Biochemist: An arginine stands out among the many acidic residues at this site on an Imm33 domain-containing immunity protein from Eubacteriales.

The target is: MNNFGFVLATKMLVDGKRKVRYMYHEETDNPQDSGWRFFCGDEDDEYVNNPDNIAIYDINTILDIDKSILPYLDSATGTAFEREDENSTFIVSPDFNPDGEEG

The starting binder, a nanobody, is: QVQLVESGGGLVQAGGSLRLSCAASGFTLKYFPSYWYRQAPGKEREWVAAIRSLFGSTRYADSVKGRFTISRDNAKNTVYLQMNSLKPEDTAVYYCNVKLYYGPSRKSEYWGQGTQVTVSA

Predicted starting complex, target first:
């Protein structure tokens, strides 16, 4: 994919060549940032709280690891997808609220 | 351990301004969205503003648009709420909030202890 913009992913996912189990699309004000974020599902709070564990990647780096994400990449901002394991179909994550509107 | 500490609240006359700060430790703000919420006595907590990851698109509740500005200083690991043209109905405890979305059944949410803002007529 060309001109997609960069993505964020954990080094656990990319260096470990692990399949995606959680991903979401958020709005950005930078056209070079696609707004896509990818996680393998084995991360914990301590891991994601460390900024050295998240990095910028080309979308083709993620697609080379996990082609199953491809049908979801046209999804609108404000959408998250999750699956229980790498063999499951993604579902829309019910708890994703990136704008924070709630009581 | 994650800590969010708000500061900058106080008493101000209507029409005045305040700048709230939320300093984070044990957590790096730039990769996840940050939020301000407020809760007036006897009311439910309400969302005020959000700033998104990295380059930081912003969103505001209709009641504060044009008066409040959320911003983030990644070098200081701090998010701000600049509040201008304050009204008595802005009186509330203001809370900083961070939501980490990173996996199935994995969502972490952190709140500060709050800072009181009181706007007198």
């Amino acid at each position: 994919m060309n001109n997609f913009g960069f993505v964020l992913a954990t080094k656990m996912l990319v260096d470990g060549k692990r399949k995606v189990r959680y991903m979401y699309h958020e709005e950005t004000d930078n056209p070079q940032d696609s707004g896509w974020r990818f996680f393998c599902g084995d991360e914990d709070d301590e891991y994601v709280n460390n900024p050295d564990n998240i990095a910028i990647y080309d979308i083709n780096t993620i697609l080379d690891i996990d082609k199953s994400i491809l049908p979801y990449l046209d999804s609108a901002t404000g959408t998250a997808f999750e699956r229980e394991d790498e063999n499951s179909t993604f579902i829309v994550s019910p708890d994703f609220n990136p704008d924070g509107e709630e009581g | 351990q994650v800590q969010l500490v708000e500061s900058g609240g106080g008493l101000v006359q209507a029409g005045g301004s305040l700048r709230l700060s939320c300093a984070a430790s044990g957590f790096t703000l730039k990769y996840f969205p940050s939020y301000w919420y407020r809760q007036a006595p006897g009311k439910e907590r309400e969302w005020v503003a959000a700033i998104r990851s990295l380059f930081g698109s912003t969103r505001y509740a209709d009641s504060v648009k044009g008066r409040f500005t959320i911003s983030r200083d990644n070098a200081k690991n701090t998010v701000y709420l600049q509040m201008n043209s304050l009204k008595p109905e802005d009186t509330a405890v203001y809370y900083c909030n961070v939501k980490l979305y990173y996996g199935p059944s994995r969502k972490s949410e952190y709140w500060g202890q709050g800072t009181q803002v009181t706007v007198s007529a």

Structural biologist: Both the structures and the binding changes are computed, not measured. Numbering runs sequentially along each chain, without an antibody scheme. Each round mutates the incumbent, the best binder so far, mostly in its binding loops, CDR1 to CDR3.

Biochemist: Say we engineer in Lys30→Glu and Lys99→Arg. Gain, loss, or no real change?

Structural biologist: A predicted gain, so both carry forward. In CDR3, Lys99 only grazes target Glu102, whereas arginine hydrogen-bonds to the backbone of target Asn97, as binder Tyr35 now does too. Position 30 in CDR1 makes no stable contact either way. Arginine's branched hydrogen-bonding tip may help, but neither mutation is tested alone.

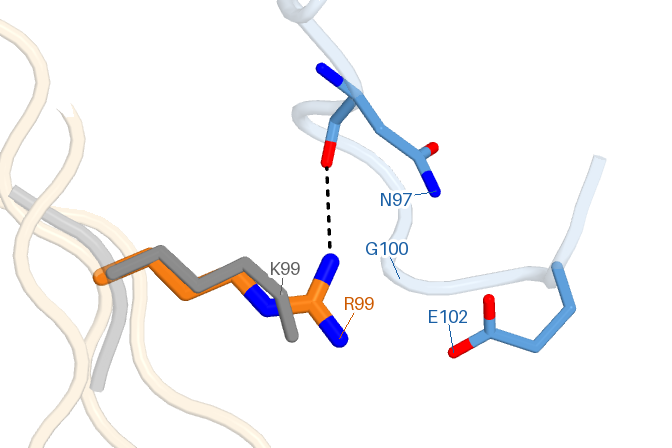
Lys99→Arg, with the old side chain gray, the new one orange, and target Asn97, Gly100 and Glu102 blue. Each close-up shows one of several predicted models, with close polar atoms joined by dashes; a bond that most other predictions lack is treated as absent in the text.

Biochemist: Could Ser53→Ala cost the binder some of its grip?

Structural biologist: Yes, the modelled grip loosens, and serine stays. This CDR2 residue hydrogen-bonds to target Glu26 and to that conspicuous arginine, Arg37. Alanine hardly reaches either, so the missing hydroxyl probably explains the loss.

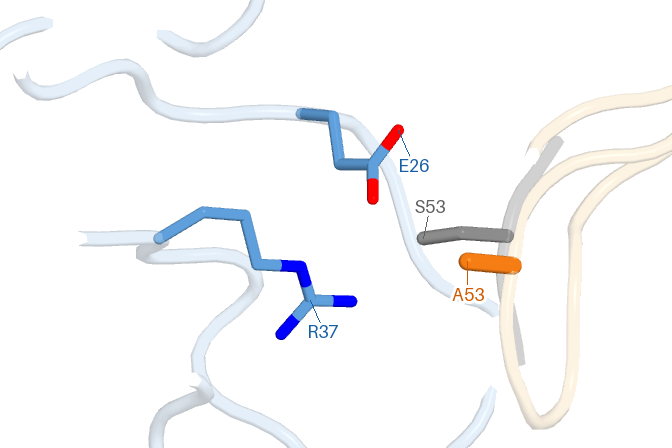
Ser53→Ala beside target Glu26 and Arg37.

Biochemist: Should Arg106→Phe and Ser108→Lys go into affinity maturation?

Structural biologist: No; this CDR3 pair is predicted to undermine binding. Arg106 brushes target Glu43 and Asp44, while phenylalanine finds no lasting partner. Lys108 replaces serine's hydrogen bond to target Asp45 with a salt bridge, but binder Tyr110 loses its bond to that aspartate. The new bridge apparently doesn't repay the losses.

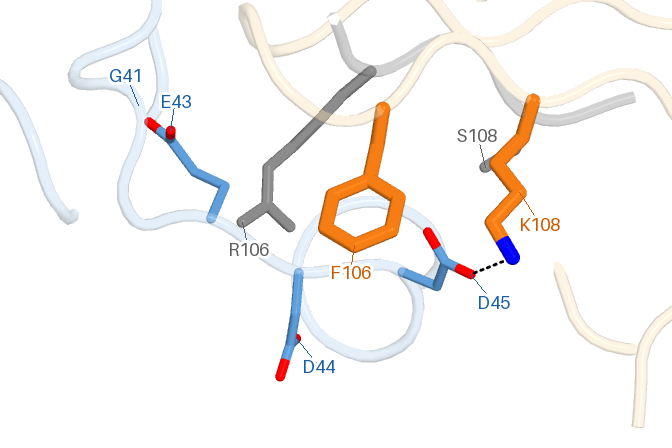
Ser108→Lys and Arg106→Phe near target Glu43, Asp44 and Asp45.

Biochemist: Suppose we introduce Gly26→Arg and Phe55→Ser. Gain, loss, or neither?

Structural biologist: No real change is predicted, so the incumbent stays. Position 26 in CDR1 skims target Asn49 either way. In CDR2, Phe55 rests against target Phe6, Asn30 and Asp33, while serine contacts Asn30 and hydrogen-bonds to Asp29's backbone. Polar contact may offset the lost ring.

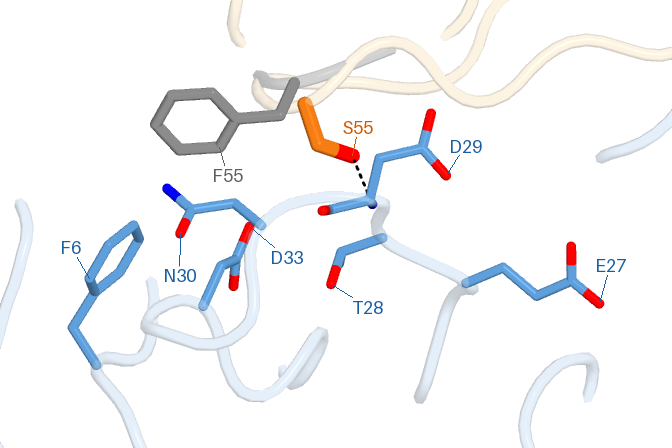
Phe55→Ser among target Phe6, Asp29, Asn30 and Asp33.

Biochemist: Could Tyr35→Leu with Ser57→Asn cost some grip?

Structural biologist: Yes, the computed grip loosens, and both are dropped. Tyr35 in CDR1 lies along target Pro98 to Gly100 and hydrogen-bonds to the backbone of Asn97 and Pro98. Leucine touches only Asp99. In CDR2, Asn57 turns a glancing contact with target Glu27 into a hydrogen bond. Losing tyrosine's reach and hydroxyl plausibly outweighs that, though contacts also shift elsewhere.

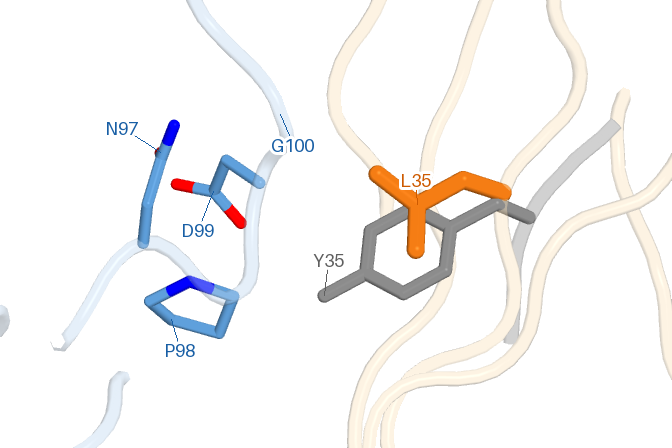
Tyr35→Leu alongside target Asn97 through Gly100.

Biochemist: Do Gly56→Lys and Tyr101→Met belong in a maturation library?

Structural biologist: No; predicted binding falls sharply. Gly56 in CDR2 grazes target Asp29, while Tyr101 in CDR3 nestles against target Tyr22, Tyr24 and Phe96 and bonds to Asn97's backbone. The variant has no reliable placement, so contacts can't assign the blame.

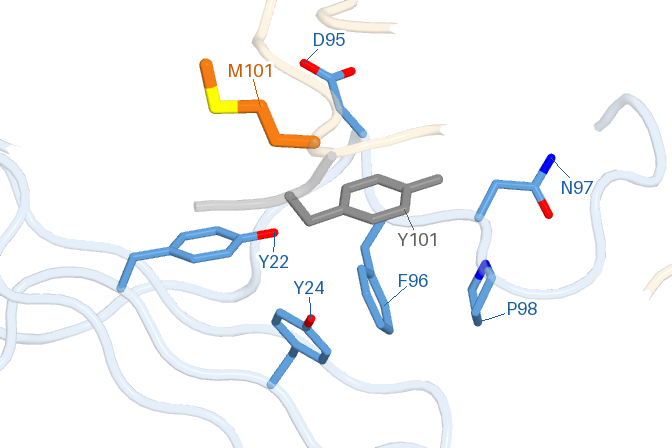
Tyr101→Met, overlaid on the earlier design's pose, near target Tyr22, Tyr24 and Phe96.

Biochemist: Say we make Arg59→Tyr. Does binding rise, fall or hold?

Structural biologist: It falls in the prediction, so arginine stays. This CDR2 residue forms a salt bridge with target Asp99. Tyrosine instead hydrogen-bonds to target Glu27, and binder Ser57 gains a bond to target Asp29. Neutral hydrogen bonds seem a poor substitute for positive charge here.

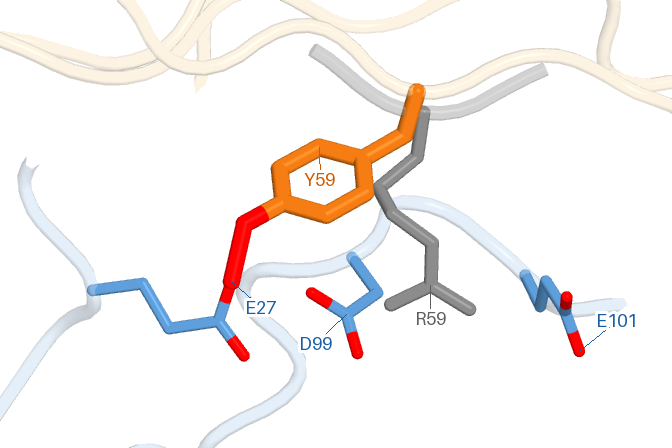
Arg59→Tyr near target Glu27, Asp99 and Glu101.

Biochemist: Could Phe32→Leu and Arg99→Gln weaken the hold?

Structural biologist: Yes, the predicted hold weakens greatly, and neither is kept. Phe32 in CDR1 sits against target Val48 and Ile54, and binder Arg99 bonds to target Asn97's backbone. Shrinking a hydrophobic contact while removing a charge may be too much, but the new pose is too uncertain to tell.

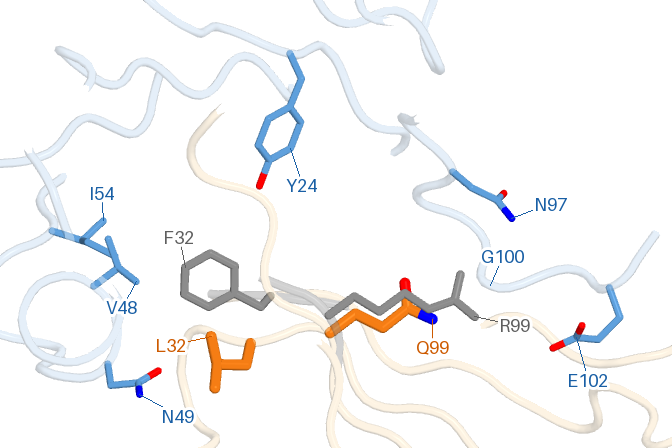
Phe32→Leu and Arg99→Gln with target Val48, Ile54 and Asn97.

Biochemist: Should Tyr101→Arg go into affinity maturation?

Structural biologist: Optional; modelled binding seems unaffected, and the incumbent stands. Of tyrosine's target partners, arginine keeps only Phe96. Binder positions 35, 99 and 101 lose their bonds to target Asn97, while binder Phe32 picks up target Phe39. So neither this ring nor those bonds look indispensable.

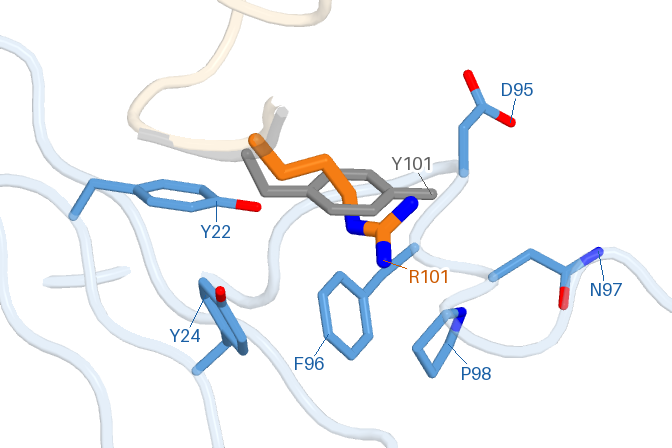
Tyr101→Arg beside target Tyr22, Tyr24, Phe96 and Asn97.

Biochemist: Say we engineer in Pro104→Arg. Gain, loss, or no real change?

Structural biologist: No real change in computed binding, so proline remains. It lies in CDR3 against target Arg21 and Glu82. Arginine forms a salt bridge with Glu82, but binder Phe32 leaves target Ile54 and other hydrogen bonds shift or vanish. The changes may cancel.

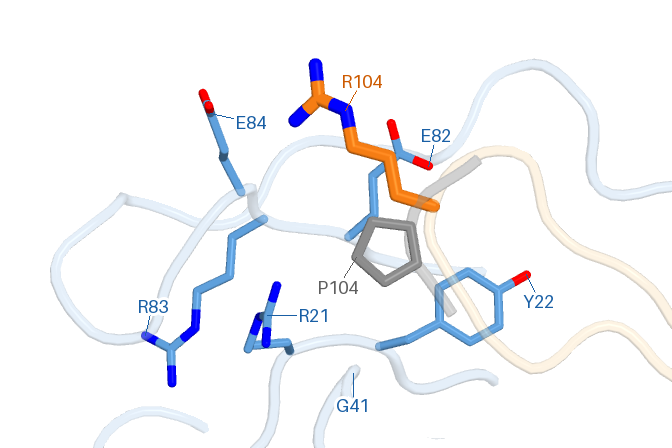
Pro104→Arg near target Arg21, Glu82 and Glu84.

Biochemist: Could Tyr102→Leu cost the binder some grip?

Structural biologist: No, the expected grip is about as before, and the incumbent stays. In CDR3, leucine gives up tyrosine's hydrogen bonds to target Asp45 but still fits against target Phe39, Asp44, Asp45 and Val48. Covering that patch seems to matter more than the hydroxyl.

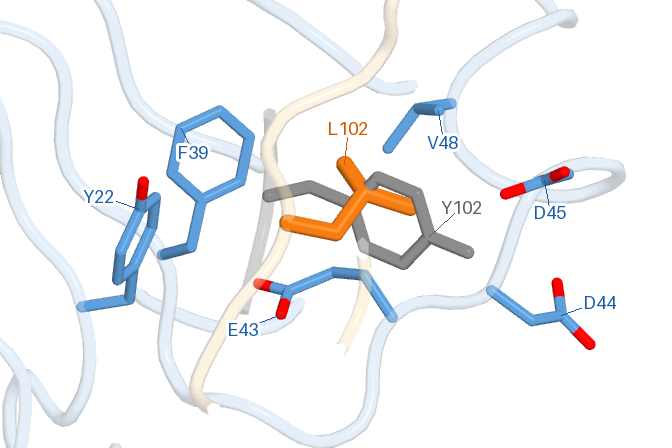
Tyr102→Leu among target Phe39, Asp44, Asp45 and Val48.

Biochemist: Should maturation include Arg59→Tyr with Gly103→Phe?

Structural biologist: No; they are predicted to undermine binding severely, and no dependable pose emerges. Arg59→Tyr already hurts alone, so the deeper drop suggests an added cost from phenylalanine. Gly103 scarcely meets target Tyr22 and Glu82, but CDR3 may need its small size or backbone freedom.

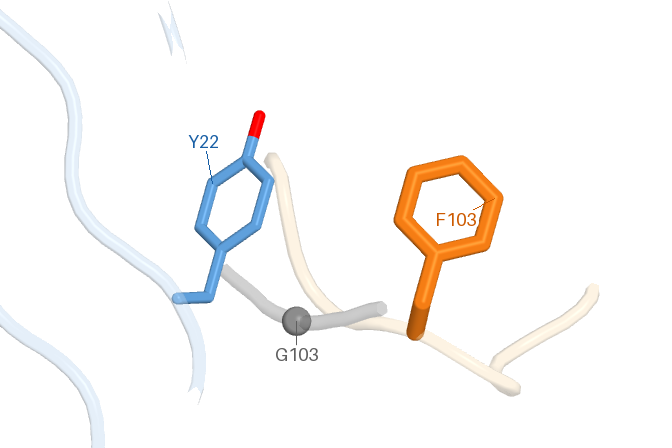
Gly103→Phe, overlaid on the earlier design's pose, beside target Tyr22.

Biochemist: Suppose we combine Phe55→Ile and Pro104→Leu. Gain, loss, or neither?

Structural biologist: A large predicted loss, so both are discarded. Phe55 leans on target Phe6, Asn30 and Asp33, and Pro104 on target Arg21 and Glu82. Each position tolerates a polar replacement in earlier rounds. This variant can't be placed reliably, leaving its loss unexplained.

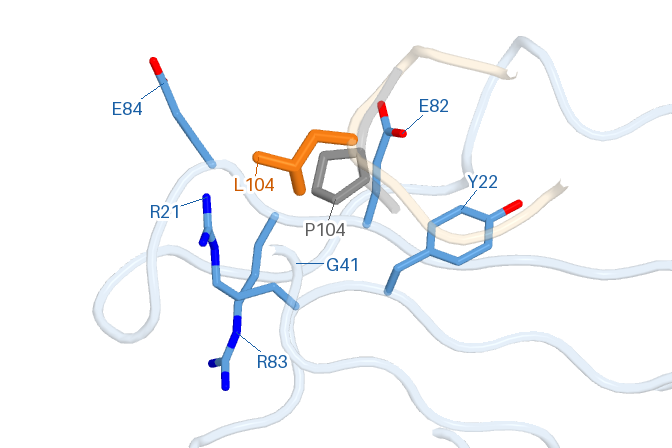
Pro104→Leu near target Arg21, Tyr22 and Glu82.

Biochemist: Could Thr28→Ser loosen the grip?

Structural biologist: No, the modelled grip tightens, giving a new incumbent. Either residue rests against target Pro51 from CDR1. Elsewhere, binder Arg59 gains a salt bridge with target Glu101, and binder Tyr110 loses its bond to target Asp45. Local contacts don't explain why removing a methyl group helps.

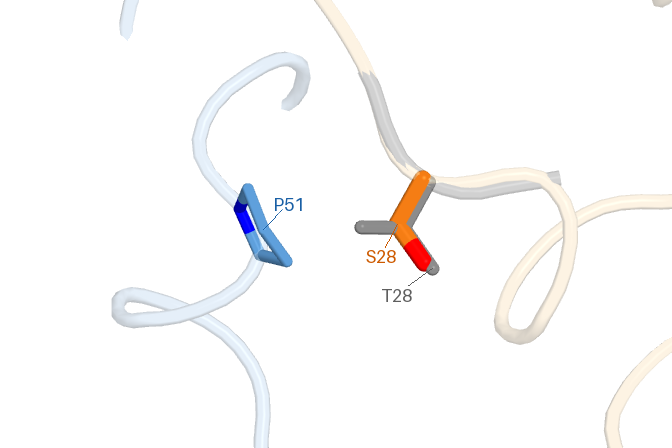
Thr28→Ser beside target Pro51.

Biochemist: Should Ser53→Ala and Ser105→Gly go into affinity maturation?

Structural biologist: No; they are expected to weaken binding. Alanine again forfeits the hydrogen bonds to target Glu26 and Arg37, while position 105 in CDR3 only skims target Glu82 either way. That fits the loss from Ser53→Ala alone, despite a new salt bridge from binder Arg59 to target Glu27.

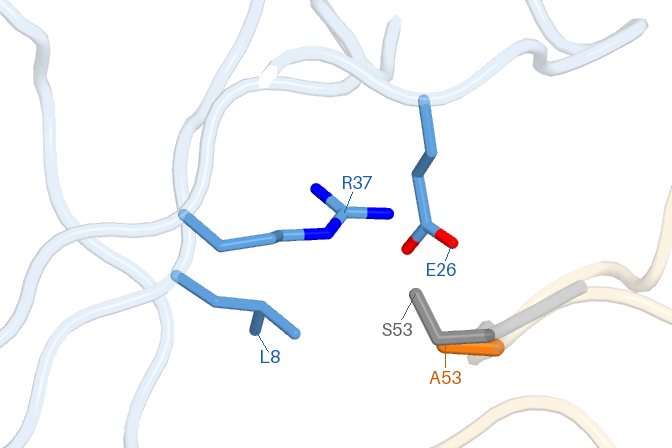
Ser53→Ala with target Leu8, Glu26 and Arg37.

Biochemist: Say we engineer in Phe55→Gly and Ser57→Tyr. Gain, loss, or no real change?

Structural biologist: A predicted gain, and both carry forward. Glycine surrenders phenylalanine's contacts with target Phe6 and Asn30. Where serine touches target Asp29, tyrosine lies against Glu27 and Thr28, and binder Arg52 now reaches target Pro98. CDR2 may use a ring better at 57 than at 55, but the credit belongs to the pair.

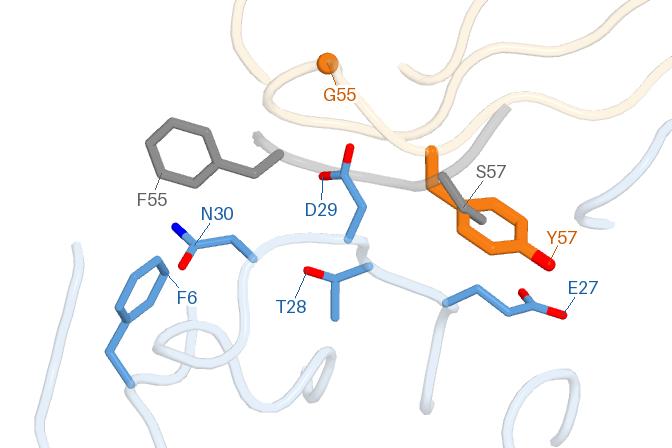
Ser57→Tyr and Phe55→Gly near target Phe6 and Glu27 through Asn30.

Biochemist: Could Arg59→Phe cost some grip?

Structural biologist: Yes, the computed grip loosens drastically, so arginine stays. Here it only brushes target Asp99 and Glu101, while phenylalanine sits against Asp99, so contacts alone don't explain the drop. As with tyrosine, lost charge is the likely cause, since electrostatic attraction extends beyond direct contact.

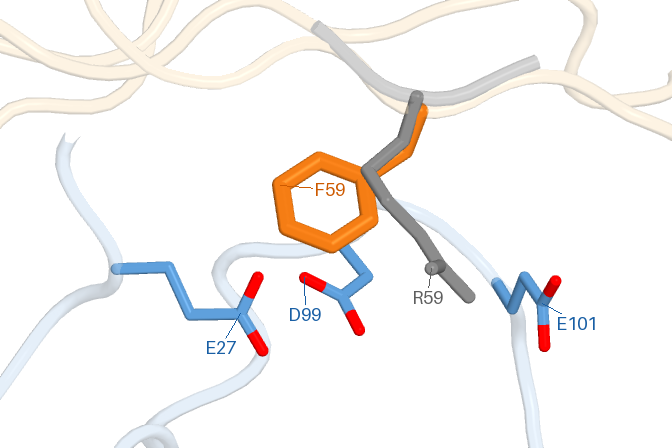
Arg59→Phe near target Glu27, Asp99 and Glu101.

Biochemist: Which design comes out best overall?

Structural biologist: The one carrying Thr28→Ser, Lys30→Glu, Phe55→Gly, Ser57→Tyr and Lys99→Arg. It is predicted to bind far better than the start, with a confidently modelled interface.

Its sequence is: QVQLVESGGGLVQAGGSLRLSCAASGFSLEYFPSYWYRQAPGKEREWVAAIRSLGGYTRYADSVKGRFTISRDNAKNTVYLQMNSLKPEDTAVYYCNVRLYYGPSRKSEYWGQGTQVTVSA

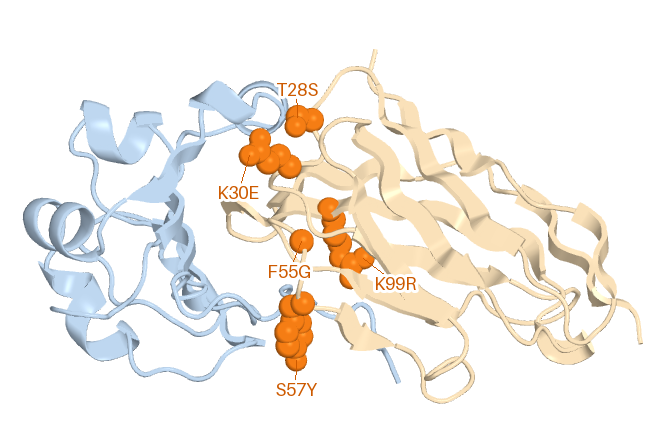
The final complex, with the target pale blue, the binder pale orange and side chains that differ from the start as orange spheres.

Biochemist: So what does this target want from a binder?

Structural biologist: The predictions most clearly favor a positive side chain at binder position 59, facing the target's acidic tail, and a small hydroxyl at 53, bridging target Glu26 and Arg37. They also prefer serine to threonine at 28. Binder Arg99 with Glu30, and Tyr57 with Gly55, are favored as pairs.

Binder Tyr35, Trp47 and Arg52 line the tail around target Asp99, while binder Tyr31 and Leu54 cover target Leu8. Of these, only Tyr35 is mutated, and never alone. In CDR3, large side chains fit at 101 and 102 without having to be aromatic, and 104 accepts proline or arginine.

The predictions argue against alanine at 53 and aromatics at 59. Paired mutations suggest, less firmly, avoiding leucine at 32 or 35, bulk at Gly56 or Gly103, and Ile55 with Leu104. Even on this acidic surface, an added salt bridge doesn't guarantee a predicted gain, so the position of a charge appears to matter as much as its sign.